Shaping a minibinder for a TIGR02444 family protein

The target is a TIGR02444 family protein from Caulobacterales, possibly a single domain of it. Its site is mostly helical, combining nonpolar and aromatic side chains with many charged ones. The binder is a helical miniprotein of 85 residues.

Target sequence: MRLWQWALEVYVRPSVAGACLSLQDGHGQNVPYLLWAAWRASEGRAADVKAAAQLVRRWDAEVGSPLRAIRRAIKPAWPGIDDGAREDFRNAVKDIELHGEKVLMESLEALSGEPGPALDVFDTLLEAARASGDPPRDGALRALSDALGGPAA

Starting binder: DAARRRLRRRARSALESAERYQEAARAGDEDEDESLWQQLYGRLRFHRTLEDVADEDPEAARRLAELFHRVMETGDIDEFRAAVE

The binder's second helix lies across target W4, L8, Y11 and L98 and extends to target K75, R90 and K94, while its first helix offers arginines to the region around target E87. All structures and binding changes here are computed by a model, not measured. Each variant makes its swaps in the running best, initially the starting binder, and is compared with it.

The first variant, L36->F/D52->S, is predicted to bind far worse. The model cannot place it reliably on the target. Binder L36 rests against target Q5, while binder D52 forms salt bridges with target K75, R90 and K94. Serine gives up that charge and phenylalanine adds bulk, so either swap could be responsible.

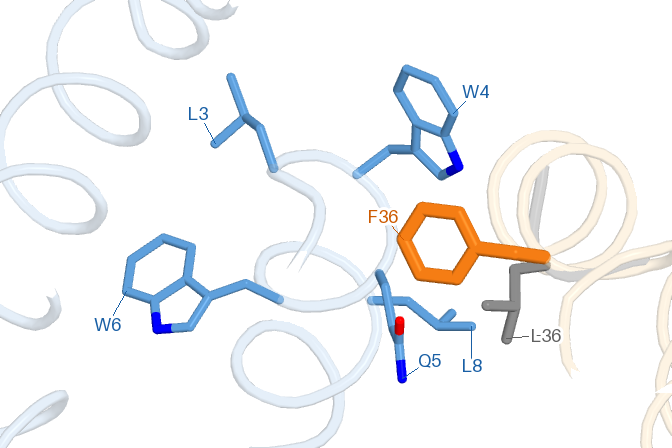
L36->F overlaid on the earlier pose near target W4, Q5 and L8, with the old side chain gray, the new one orange and target residues blue. Only one of the repeated predictions is pictured each time, with dashes for its possible hydrogen bonds; the text counts only contacts that most of the models share.

E51->R is predicted to be very damaging, again leaving no dependable bound structure. Binder E51 only grazes target L21, so its contacts do not explain the result.

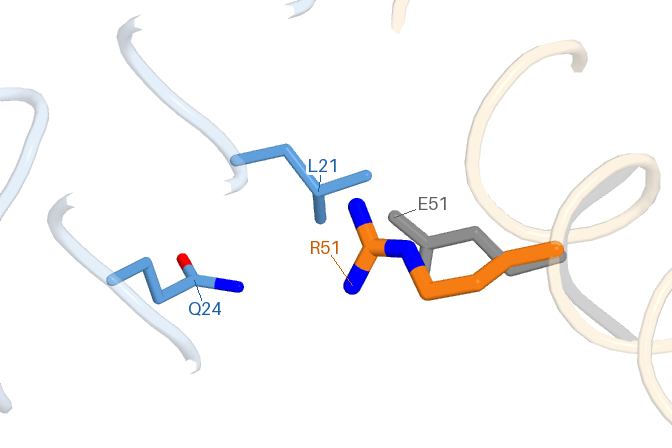
E51->R overlaid on the earlier pose beside target L21 and Q24.

R48->N is predicted to be tolerated, with binding about unchanged. Binder R48 pairs with target E97 and E101 and touches L98, but also sits near the positive R71. Asparagine instead leans on target R71 and K94. Relief from repulsion may offset the lost salt bridges. The running best keeps its arginine.

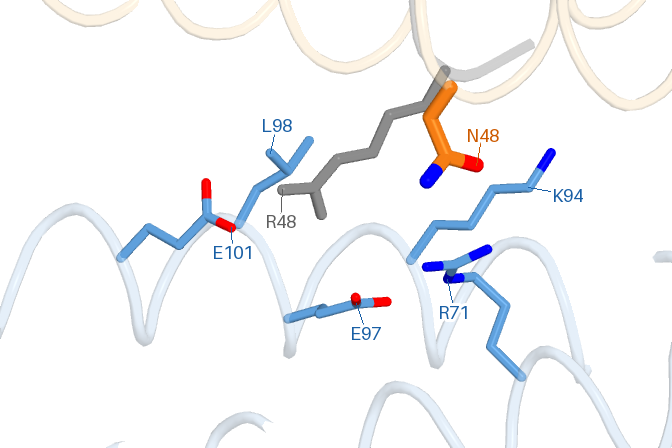
R48->N among target R71, K94, E97, L98 and E101.

With L44->K/D52->N, predicted binding is much weaker, and no convincing complex emerges. Lysine puts a charge where binder L44 nestles against target Y11 and L98. Asparagine keeps the shape of binder D52 but not its attraction to the target's basic cluster. Both are plausible costs.

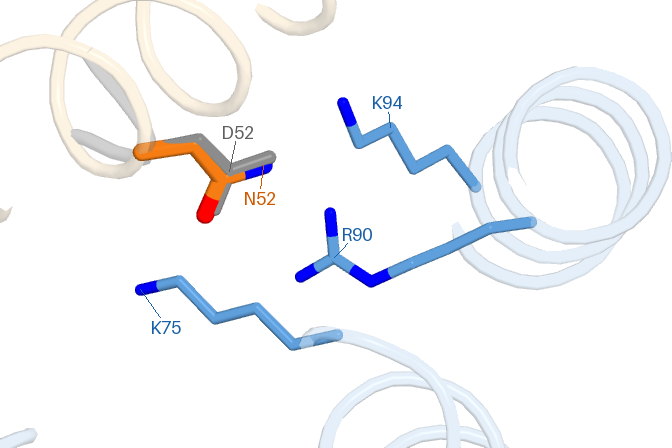
D52->N overlaid on the earlier pose facing target K75, R90 and K94.

Y41->H is predicted to boost binding greatly, and it becomes the running best. Tyrosine touches target D95 and L98 and hydrogen bonds to D95. Histidine retains only the L98 contact in this model, while binder R43 gains a hydrogen bond to the backbone of target L8. The smaller ring may let the helix settle better, though the contacts alone do not account for so large a gain.

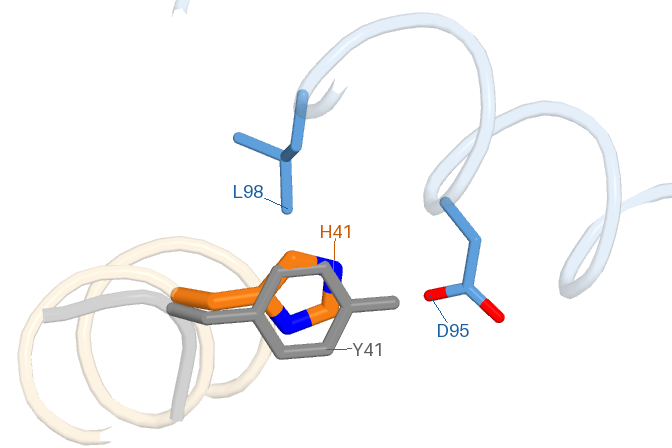
Y41->H next to target D95 and L98.

D52->Q is expected to give a much weaker binder, one the model cannot dock with confidence. This swap isolates position 52. Glutamine is longer and neutral, so it cannot form aspartate's salt bridges to target K75, R90 and K94. Together with the serine and asparagine variants, it suggests that the negative charge anchors this end of the helix.

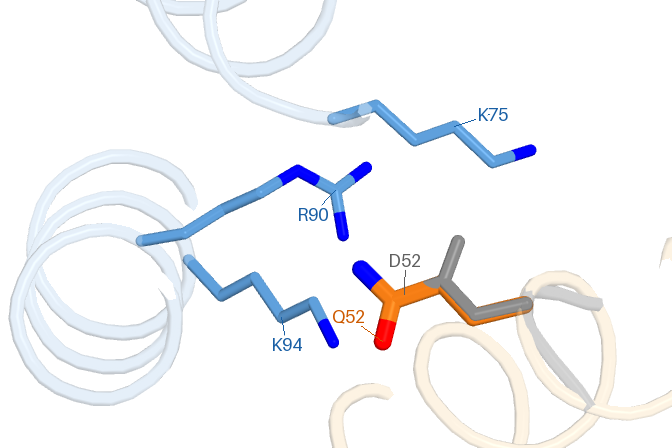
D52->Q overlaid on the earlier pose facing target K75, R90 and K94.

L40->Q/R48->E is predicted to diminish binding. Binder position 40 turns polar and trades target W4 for L8. Glutamate at 48 touches target K94 but faces the like charge of E97, formerly a salt bridge partner, and binder R43 loses its hold on target L8. Since asparagine is tolerated at 48, repulsion or the loss of leucine at 40 is a likelier cause than the missing arginine.

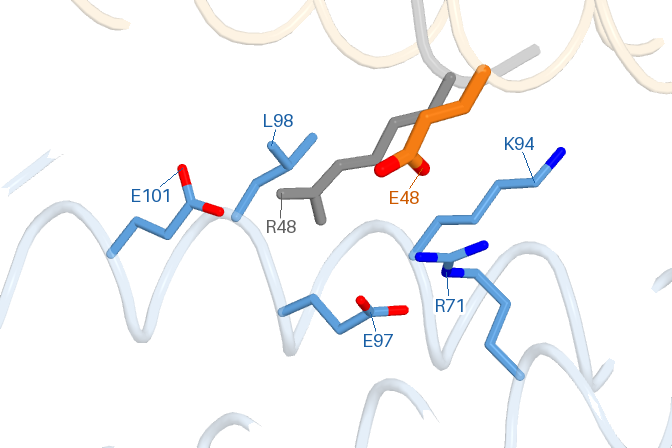
R48->E among target R71, K94, E97, L98 and E101.

Predicted binding is far weaker for R45->T/E51->Q. Binder R45 lies along target D95 and L98 and forms a salt bridge with D95, whereas the short threonine scarcely reaches either. Position 51 brushes target L21 both before and after. The visible loss is at 45, but the glutamine may contribute.

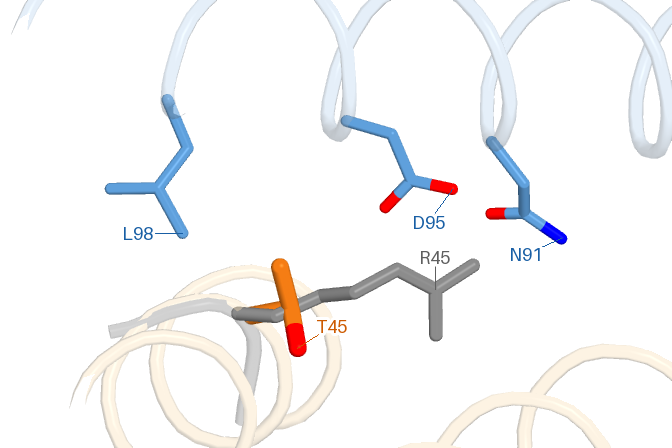
R45->T near target N91, D95 and L98.

L44->N/D55->E is predicted to bind much worse. Asparagine hydrogen bonds to the backbone of target K94 and still touches L98, but gives up leucine's contact with Y11. Glutamate at 55 keeps the salt bridge to target K75 and adds one to R72. The whole binder shifts, and the new polar contacts seem not to make up for the disturbed fit.

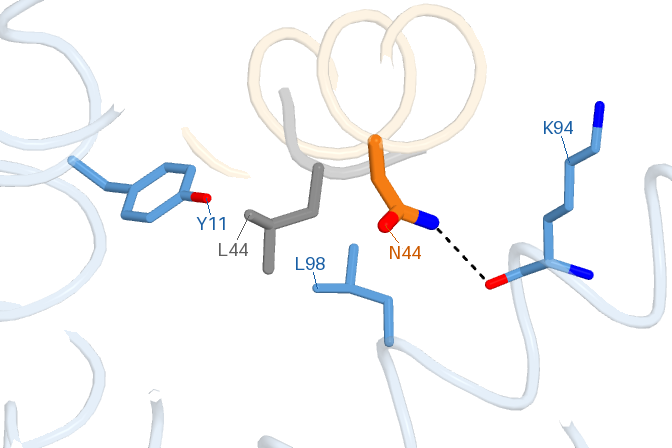
L44->N near target Y11, K94 and L98.

R45->S is expected to make a weaker binder. Serine loses the salt bridge to target D95 and hardly meets L98, although binder H41 now touches D95. As with threonine, a short side chain appears to leave this surface uncovered.

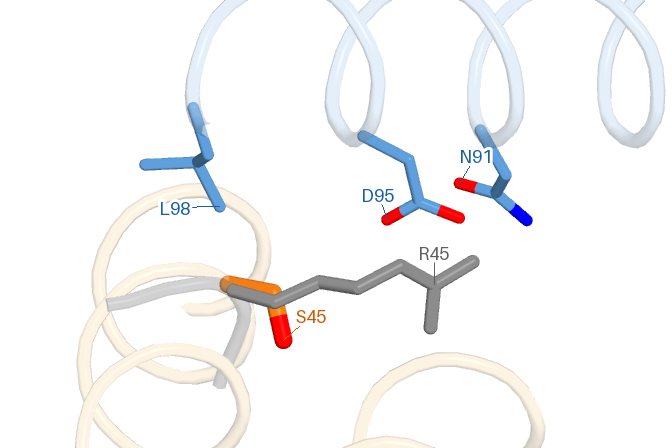
R45->S near target N91, D95 and L98.

The variant R9->Y/W37->D is predicted to be severely damaging. Tyrosine at 9 keeps the contacts with target G84 and E87 and adds D83. Binder W37 spans target W4, L98, H99 and K102, but aspartate reaches only W4, with which it forms a hydrogen bond. Losing the broad tryptophan ring is the likelier cause, though it is not tested alone.

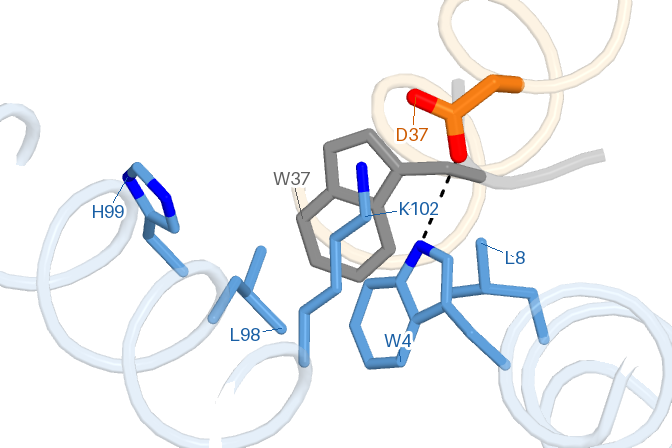
W37->D near target W4, L8, L98, H99 and K102.

L36->S/R45->F is predicted to be advantageous, and both swaps enter the running best. Serine at 36 touches target W4 as well as Q5. Phenylalanine gives up the salt bridge to target D95 but spreads across N91, K94, D95 and L98, while binder R43 lets go of target L8. Covering this surface may matter more than charge, although the gain cannot be assigned to either swap.

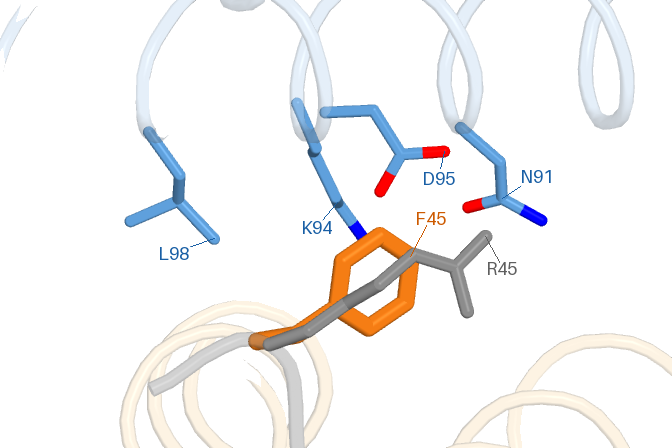
R45->F against target N91, K94, D95 and L98.

R6->E/F45->L is predicted to diminish binding sharply, and its position on the target becomes uncertain. Binder R6 touches target E87 and lies near R86, so glutamate could exchange one repulsion for another. Leucine at 45 remains nonpolar but lacks the flat ring that covers target N91, K94, D95 and L98. Either change might unseat the binder.

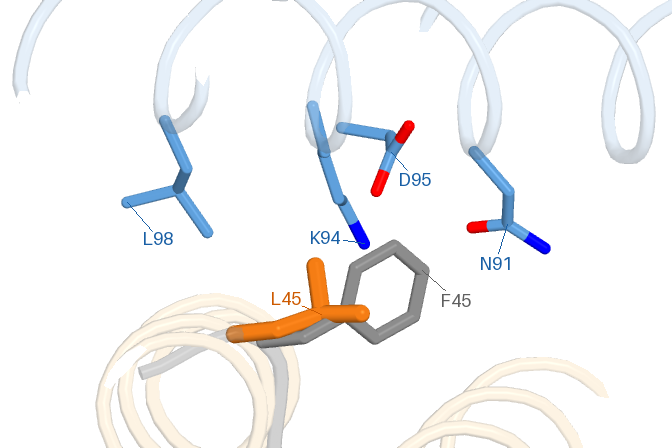
F45->L overlaid on the earlier pose near target N91, K94, D95 and L98.

For R10->H/D55->N, predicted binding is far weaker, with no trustworthy placement. Binder R10, despite the nearby target R86 and R90, forms a salt bridge with E87 and a hydrogen bond to the K75 backbone. Binder D55 pairs with the K75 side chain. Shorter histidine and neutral asparagine probably loosen this shared grip on the target loop.

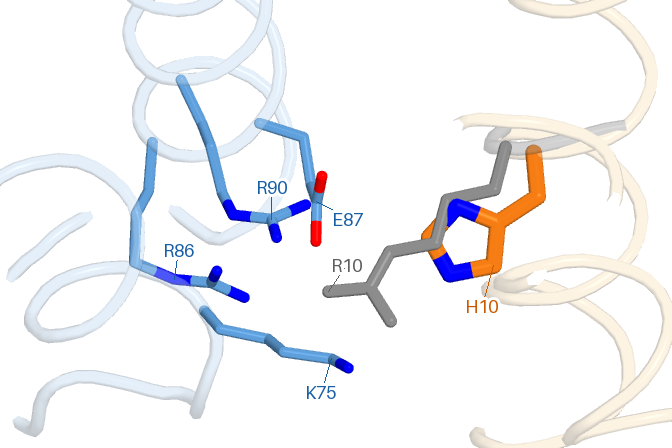
R10->H overlaid on the earlier pose near target K75, R86, E87 and R90.

S13->N/H41->F is expected to be a much weaker binder. In the running best, binder S13 hydrogen bonds to target N91, and binder H41 now does so to target D95. Both bonds disappear, although asparagine still touches N91 and phenylalanine meets D95, L98 and H99. Mere contact appears to be a poor substitute, and, like tyrosine, phenylalanine may be too bulky at 41.

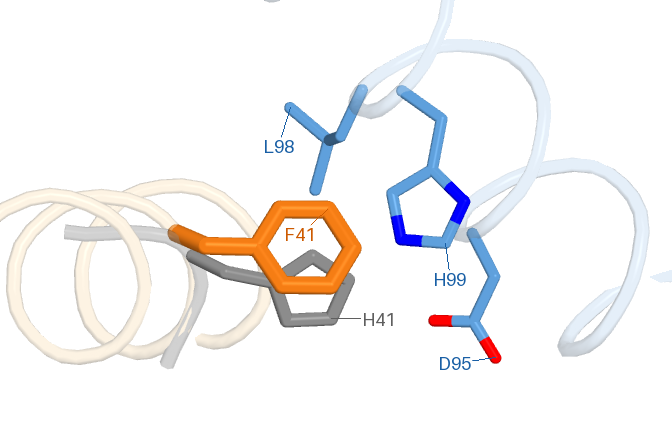
H41->F beside target D95, L98 and H99.

D31->G/R43->L is predicted to bind better and becomes the running best. Binder position 31, in a loop, has no lasting target contact either way. Leucine at 43 gives up arginine's hydrogen bond to the backbone of target Y11 but lies against both Y11 and V12. Binder L40 gains target A7 and L8, and binder H47 gains Y11, while binder D33 loses its salt bridge to target R2. A more continuous nonpolar face may explain the gain, though glycine could help by relaxing the loop.

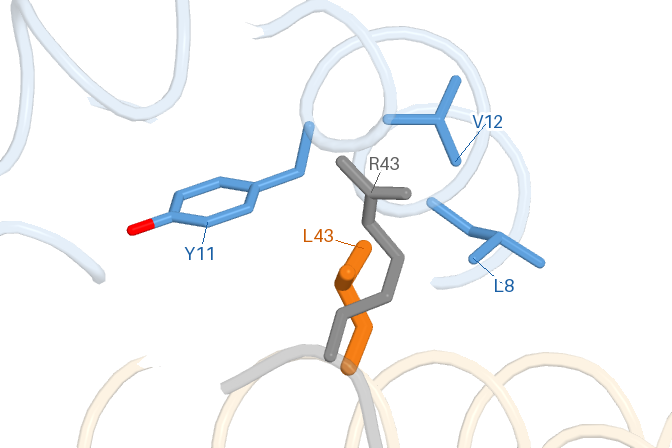
R43->L near target L8, Y11 and V12.

This design is the best overall, carrying D31->G/L36->S/Y41->H/R43->L/R45->F. It is predicted to bind far better than the starting binder, with a confidently modelled interface.

Final binder: DAARRRLRRRARSALESAERYQEAARAGDEGEDESSWQQLHGLLFFHRTLEDVADEDPEAARRLAELFHRVMETGDIDEFRAAVE

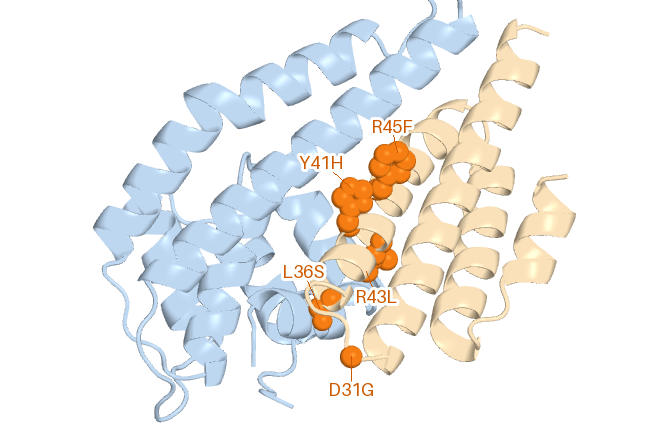
The final complex, with the target pale blue, the binder pale orange and side chains that differ from the start as orange spheres.

The predictions favor a second helix that covers target W4, L8, Y11, V12 and L98 with nonpolar side chains, here binder W37, L40, L43 and L44, though these are tested only in paired swaps. Binder position 41 does best with compact, polar histidine beside target D95, and 45 with a side chain large enough to cover D95 and L98. Aspartate at 52, facing target K75, R90 and K94, is the best-supported charged anchor. Binder R10, S13 and D55 appear to add useful polar links, while 48 accepts arginine or asparagine. The predictions argue against neutralizing 52, shrinking 45, placing arginine at 51, and putting polar or charged side chains at 37, 40 or 44.